Our target is the bacterial 2-polyprenyl-3-methyl-5-hydroxy-6-methoxy-1,4-benzoquinol methylase.

Target sequence: MNCKKVAPFLGMDKKKPLYYKNIRMKTDTCLHEQIVDYINKISGNKKLKILDWGCGEGALAQRLFDLGHDVIGVDIDAKNFKAECEFFQLDFNNKNEVEKFINKNYKFDLILGIEVIEHVKSPYEYLDYIYRLCQKDTIVIVSTPNIASWWGRFWFLLTGELWGFSYDSWDDPGHINPISEIEMRRILEEKNFELLDIWEGGKLPIVWFYNIKRFFISLFMLPFQIIMKGRKKGWVLVYVFKKGKKD

Starting minibinder: DDDSYIEILGPYFKKLDDGTIIIKIFLYDKDDKETYDITMIFSKDSLIIIMKNDDDTYTYKAN

All structures and effects on binding here are computed estimates, untested by experiment.

We begin with Met40Arg + Tyr58His, whose predicted effect on binding is strongly negative. In the starting binder, Met40 lies against the target's helical Phe215, Phe216 and Leu219, and Tyr58 against its Pro8 and Phe209. The variant has no reliable bound structure. A charge on that greasy helix is plausibly costly, but we cannot separate the mutations.

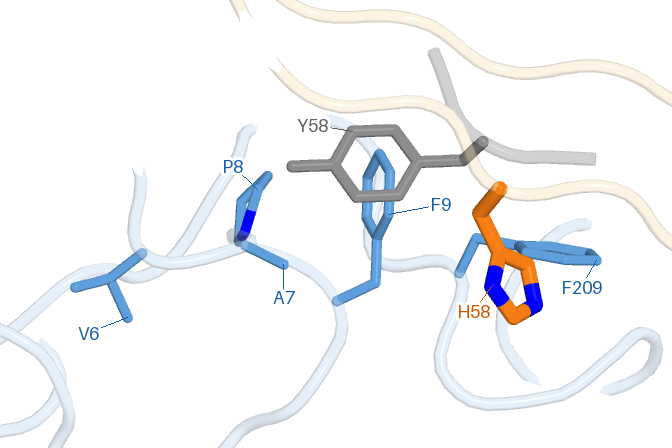
Tyr58His near target Pro8 and Phe209, with the old side chain gray, the new one orange and target residues blue. Only one of the repeated predictions is pictured each time, with dashes for its possible hydrogen bonds; only those that persist from model to model count as bonds in the text.

Next is Asp32Pro, and predicted binding moves downward. Asp32, in a binder loop, forms salt bridges with target Lys203 and Lys233, whereas proline only grazes Lys233. Despite some new contacts elsewhere, binder Tyr5 also loses its packing on Lys232 and Lys233. Proline's rigid backbone may reshape this edge of the interface.

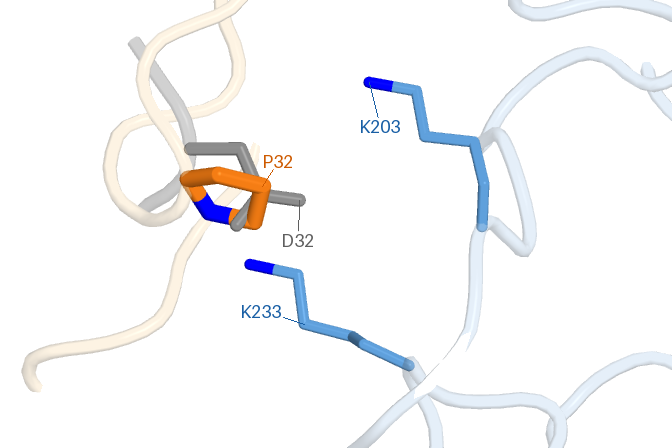
Asp32Pro beside target Lys203 and Lys233.

At the same position, Asp32Arg presumably leaves the binder on par with the parent sequence, still our starting design. Binder Asp29 and Glu34 lose their salt bridges too, but arginine hydrogen-bonds to the target backbone at Leu204 and Lys233. Those bonds may compensate, so a negative charge here seems optional.

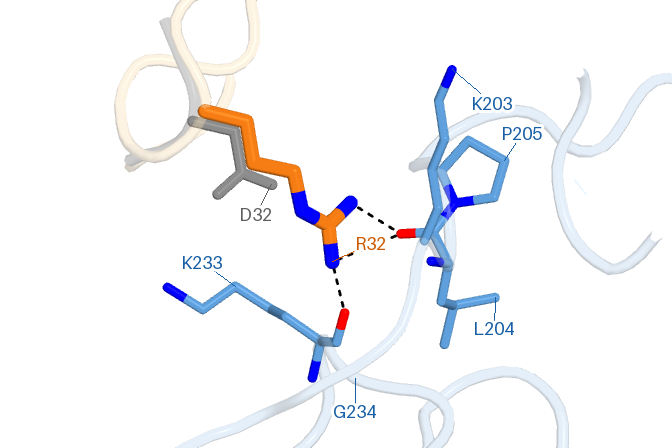
Asp32Arg with target Lys203, Leu204 and Lys233.

With Glu34Lys on the binder, modeled binding is far down. Glu34, on strand 4, pairs with target Lys203, while the lysine finds no lasting partner. Binder Leu47 picks up Ile212, but we have probably traded attraction for repulsion.

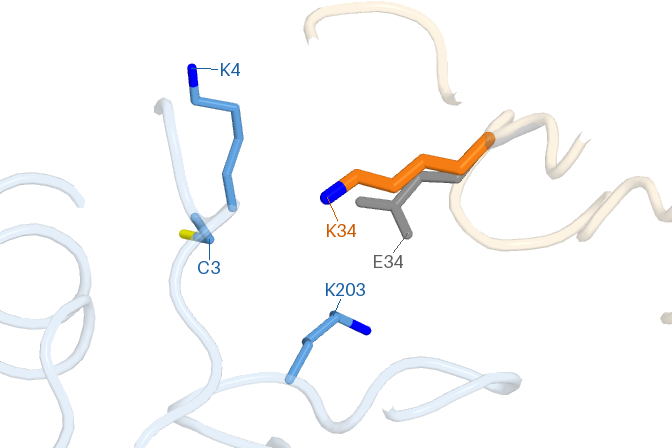
Glu34Lys near target Lys4 and Lys203.

The computed effect of Glu34Leu + Asp56Leu is sharply negative. Leucine cannot reproduce the salt bridge to Lys203, and Asp56, on strand 6, only brushes the target's Lys4 and Lys5. No dependable complex emerges. Removing acids near lysines may hurt, though either mutation could be responsible.

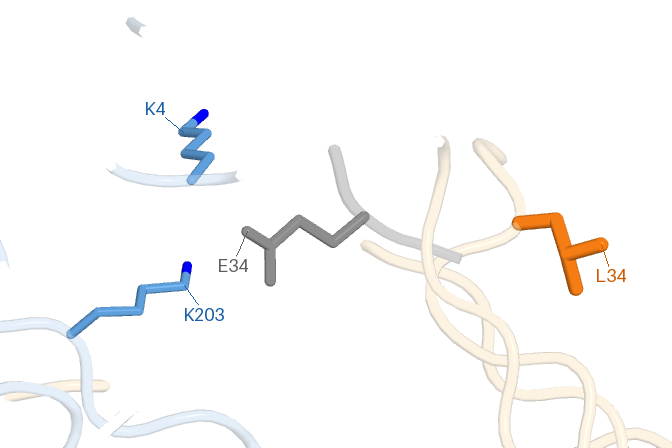
Glu34Leu, overlaid on the earlier pose, near target Lys4 and Lys203.

For Glu34Gln + Tyr36His, the predicted direction is steeply downward, with no convincing pose. Glutamine removes the charge facing Lys203. Tyr36, on the same strand, rests on the target loop at Pro205, Ile206 and Val207 and hydrogen-bonds to the Ile206 backbone. The shorter histidine may not reach as far.

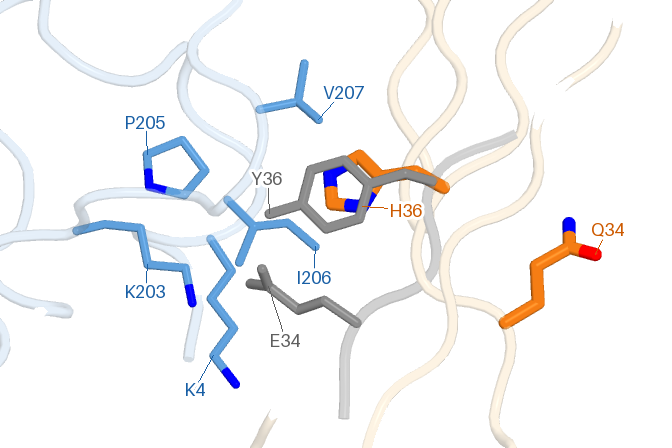
Glu34Gln + Tyr36His, overlaid on the earlier pose, with target Lys203, Pro205, Ile206 and Val207.

Ile49Val + Tyr58Lys is expected to make the binder superior to the parent sequence. On strand 5, valine keeps isoleucine's contacts with target Phe209, Ile212 and Phe215 but gives up Phe216. Lys58 leaves Pro8, stays against Phe209, and adds hydrogen bonds to the backbone of Phe209 and Tyr210. Binder Met51, Asn53 and Asp56 also reach Phe9. The mutations share the credit, and we carry both forward.

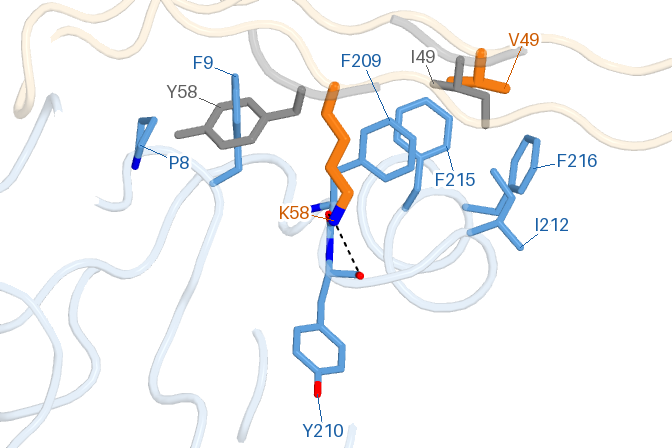
Ile49Val + Tyr58Lys with target Phe209, Tyr210, Ile212, Phe215 and Phe216.

Putting Asp32Gln + Met40Arg on this new parent sequence sends predicted binding far down, and the pose becomes uncertain. Glutamine cannot make Asp32's salt bridges, and arginine again replaces the methionine on the hydrophobic helix. Since position 32 tolerated even a charge reversal, Met40Arg is the likelier culprit, although we never see it alone.

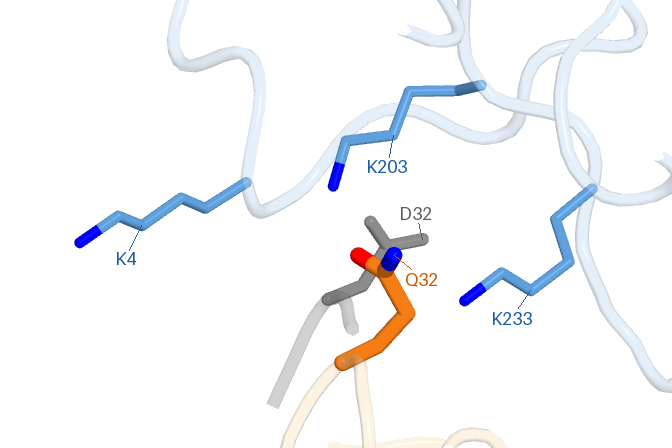
Asp32Gln near target Lys4, Lys203 and Lys233.

Leu27Thr has a strongly negative effect on modeled binding. Leu27 extends from strand 3 to target Ile206 and Leu222. With threonine, no trustworthy complex is found, suggesting that a short, polar side chain cannot fill this hydrophobic space.

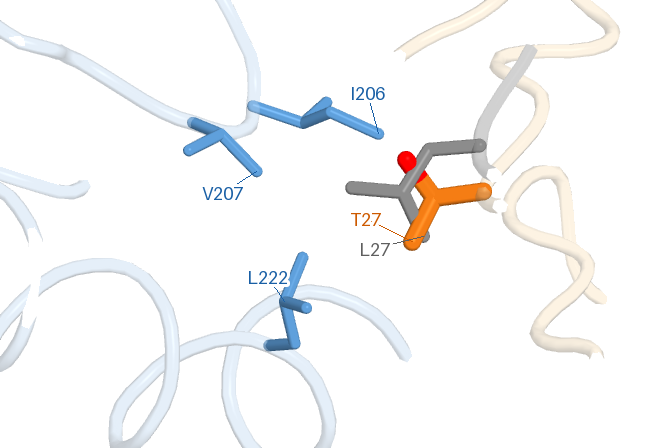
Leu27Thr near target Ile206, Val207 and Leu222.

Now take Asp31Ser, where the predicted direction is upward. In the parent sequence this loop residue only skims target Lys233, and serine does the same. Binder Tyr5 gains packing on Gln225, but the local contacts do not really explain the improvement. Ser31 joins the parent sequence.

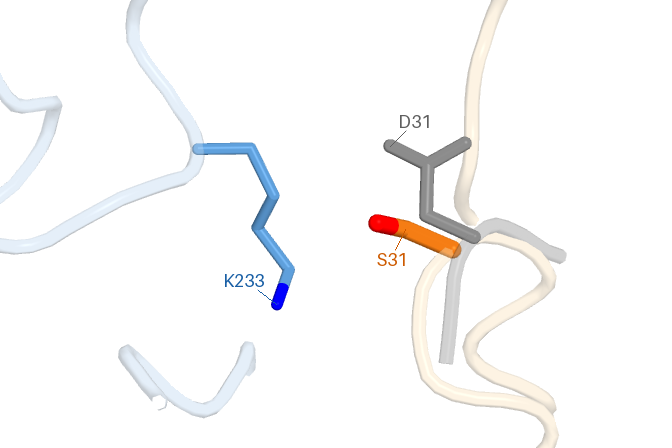
Asp31Ser beside target Lys233.

Tyr36Met presumably makes the binder far inferior to the parent sequence. Methionine keeps target Val207 and reaches Pro8, but loses the packing and hydrogen bond at Ile206. Although Asp32 regains a salt bridge with Lys203, Lys58 loses its backbone hydrogen bonds. Hydrophobicity alone apparently cannot replace this tyrosine.

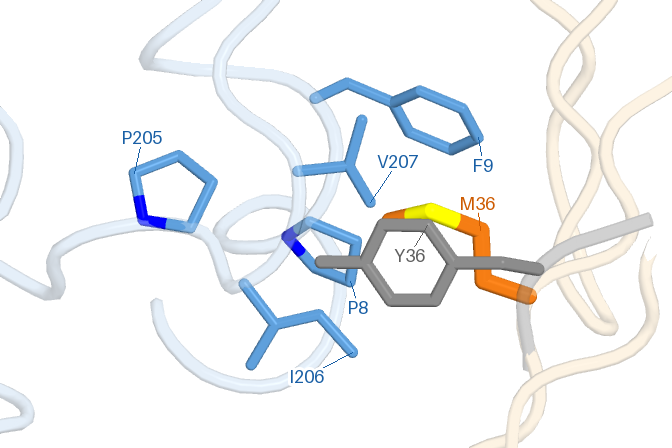
Tyr36Met with target Pro8, Ile206 and Val207.

With Lys58Tyr + Tyr60Lys, computed binding is far down, and the binder has no reliable placement. This swap on strand 6 removes the lysine that bonds to the target backbone and puts a charge where Tyr60 covers Phe209 and Ile212. The starting design accommodated Tyr58, so I suspect position 60, without being able to isolate it.

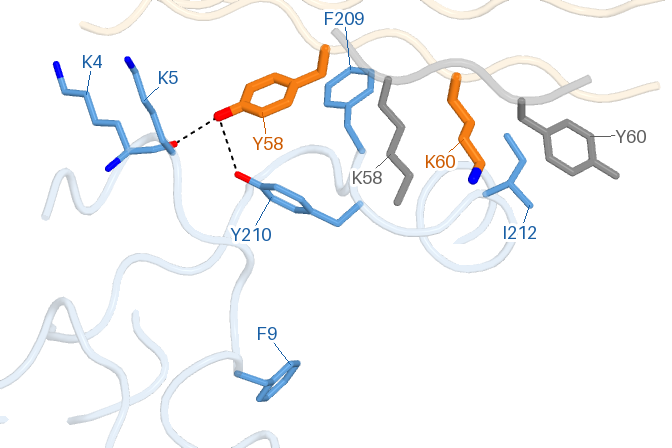
Lys58Tyr + Tyr60Lys near target Phe9, Phe209, Tyr210 and Ile212.

The predicted effect of Asn53Val is positive. Both side chains sit on strand 5 against target Pro8 and Phe9, and binder Met51 now adds a contact with Phe215. Valine probably suits those nonpolar rings better than an amide does, and it favors strands. We keep it in the parent sequence.

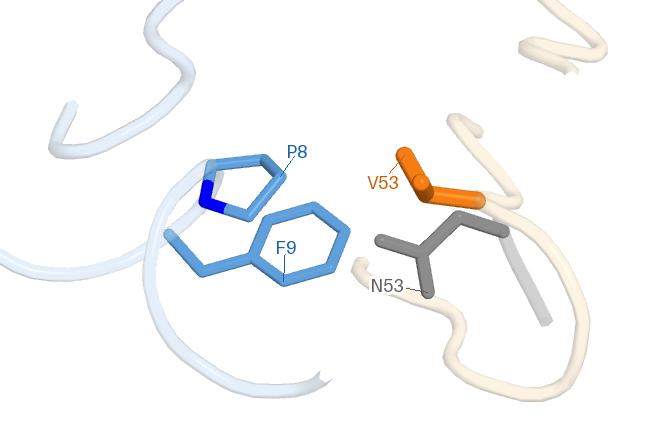
Asn53Val against target Pro8 and Phe9.

For Ile6Phe + Val53Glu, modeled binding heads steeply downward, without a credible pose. Ile6, on strand 1, fits against target Ile206 and Gln225, where a ring might be too bulky. Glutamate, meanwhile, brings a charge to Pro8 and Phe9. Either could account for the loss.

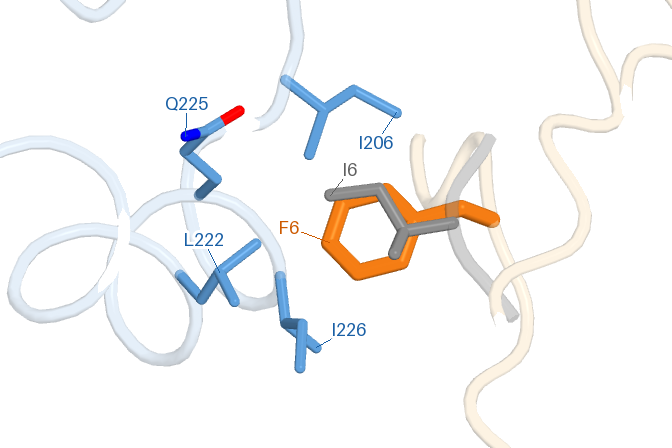
Ile6Phe near target Ile206, Leu222, Gln225 and Ile226.

Tyr36Gln is expected to leave the binder far inferior to the parent sequence. Glutamine hydrogen-bonds to the target backbone at Val207 instead of Ile206, and the ring's packing disappears. Binder Leu27 also loses Ile206, and new contacts from Ser31 and Ile38 evidently do not compensate. Together with the methionine result, this suggests the site needs both ring and hydroxyl.

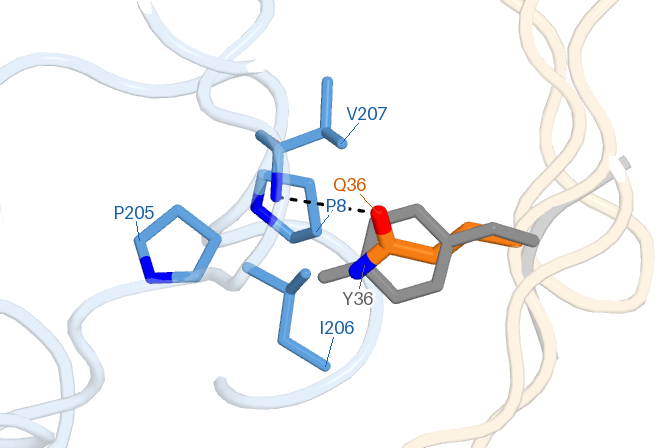
Tyr36Gln with target Pro205, Ile206 and Val207.

With Lys58Asn on the binder, predicted binding is down. Asparagine still touches target Phe9 and Phe209, but the hydrogen bonds to the backbone of Phe209 and Tyr210 are gone. It is probably too short to reach, which supports a contribution from lysine in the earlier paired step.

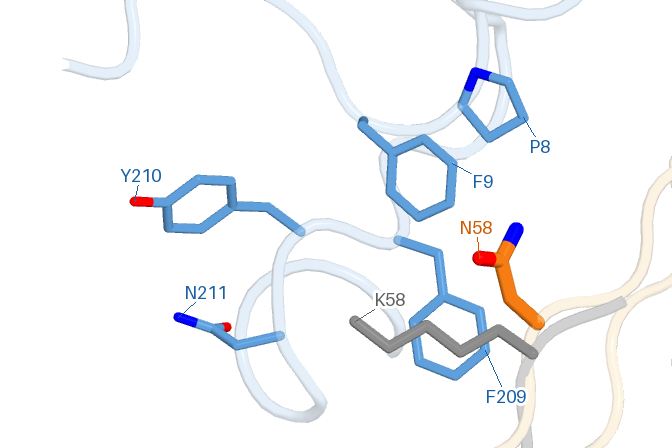
Lys58Asn near target Phe9, Phe209 and Tyr210.

The computed effect of Leu27Lys + Met51Phe is strongly negative, with no dependable complex. Lysine places a charge by target Ile206 and Leu222. On strand 5, a rigid ring replaces the flexible Met51, which nestles among Phe9, Val207, Phe209 and Phe215. Position 27 has already proved sensitive in the models, so we cannot judge Phe51 separately.

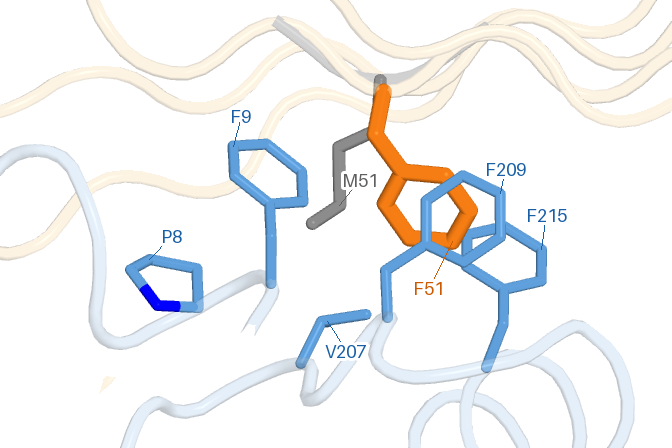
Met51Phe, overlaid on the earlier pose, among target Phe9, Val207, Phe209 and Phe215.

The best design overall therefore carries Asp31Ser + Ile49Val + Asn53Val + Tyr58Lys. It has a confidently modeled interface and is predicted to bind far better than the start.

Final sequence: DDDSYIEILGPYFKKLDDGTIIIKIFLYDKSDKETYDITMIFSKDSLIVIMKVDDDTKTYKAN

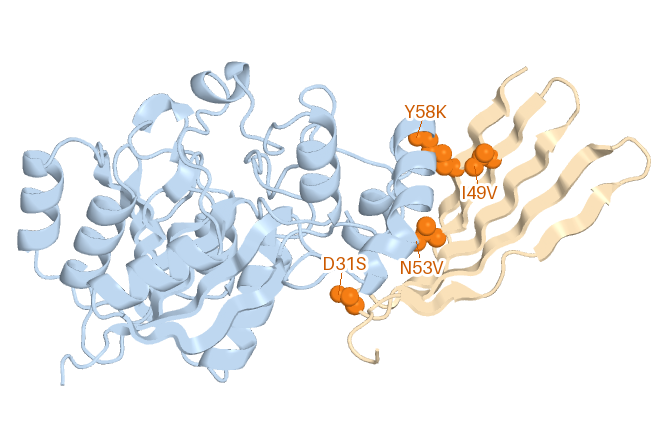
The final complex, with the target pale blue, the binder pale orange and the changed side chains as orange spheres.

So what does this target want? The predictions favor a binder sheet with a largely nonpolar face. Binder Leu27 covers target Ile206 and Leu222, with Ile6 alongside. Ile38, Met40, Leu47, Val49, Met51 and Tyr60 spread over the target's surface from Val207 to Leu219, and a small hydrophobic residue at 53 suits Pro8 and Phe9. For several of these positions, our evidence is only contacts or paired mutations.

The models also favor side chains that combine packing with hydrogen bonds to the target's loop backbone: tyrosine at binder position 36, reaching Ile206, and lysine at 58, reaching Phe209 and Tyr210. At the rim, they favor glutamate at 34 opposite target Lys203, while serine is preferred to aspartate at 31, and 32 accepts aspartate or arginine.

They argue against proline at 32, a positive charge at 34, a short polar residue at 27, replacing Tyr36 and shortening Lys58. More tentatively, they advise keeping new charges off the hydrophobic face at binder positions 27, 40, 53 and 60.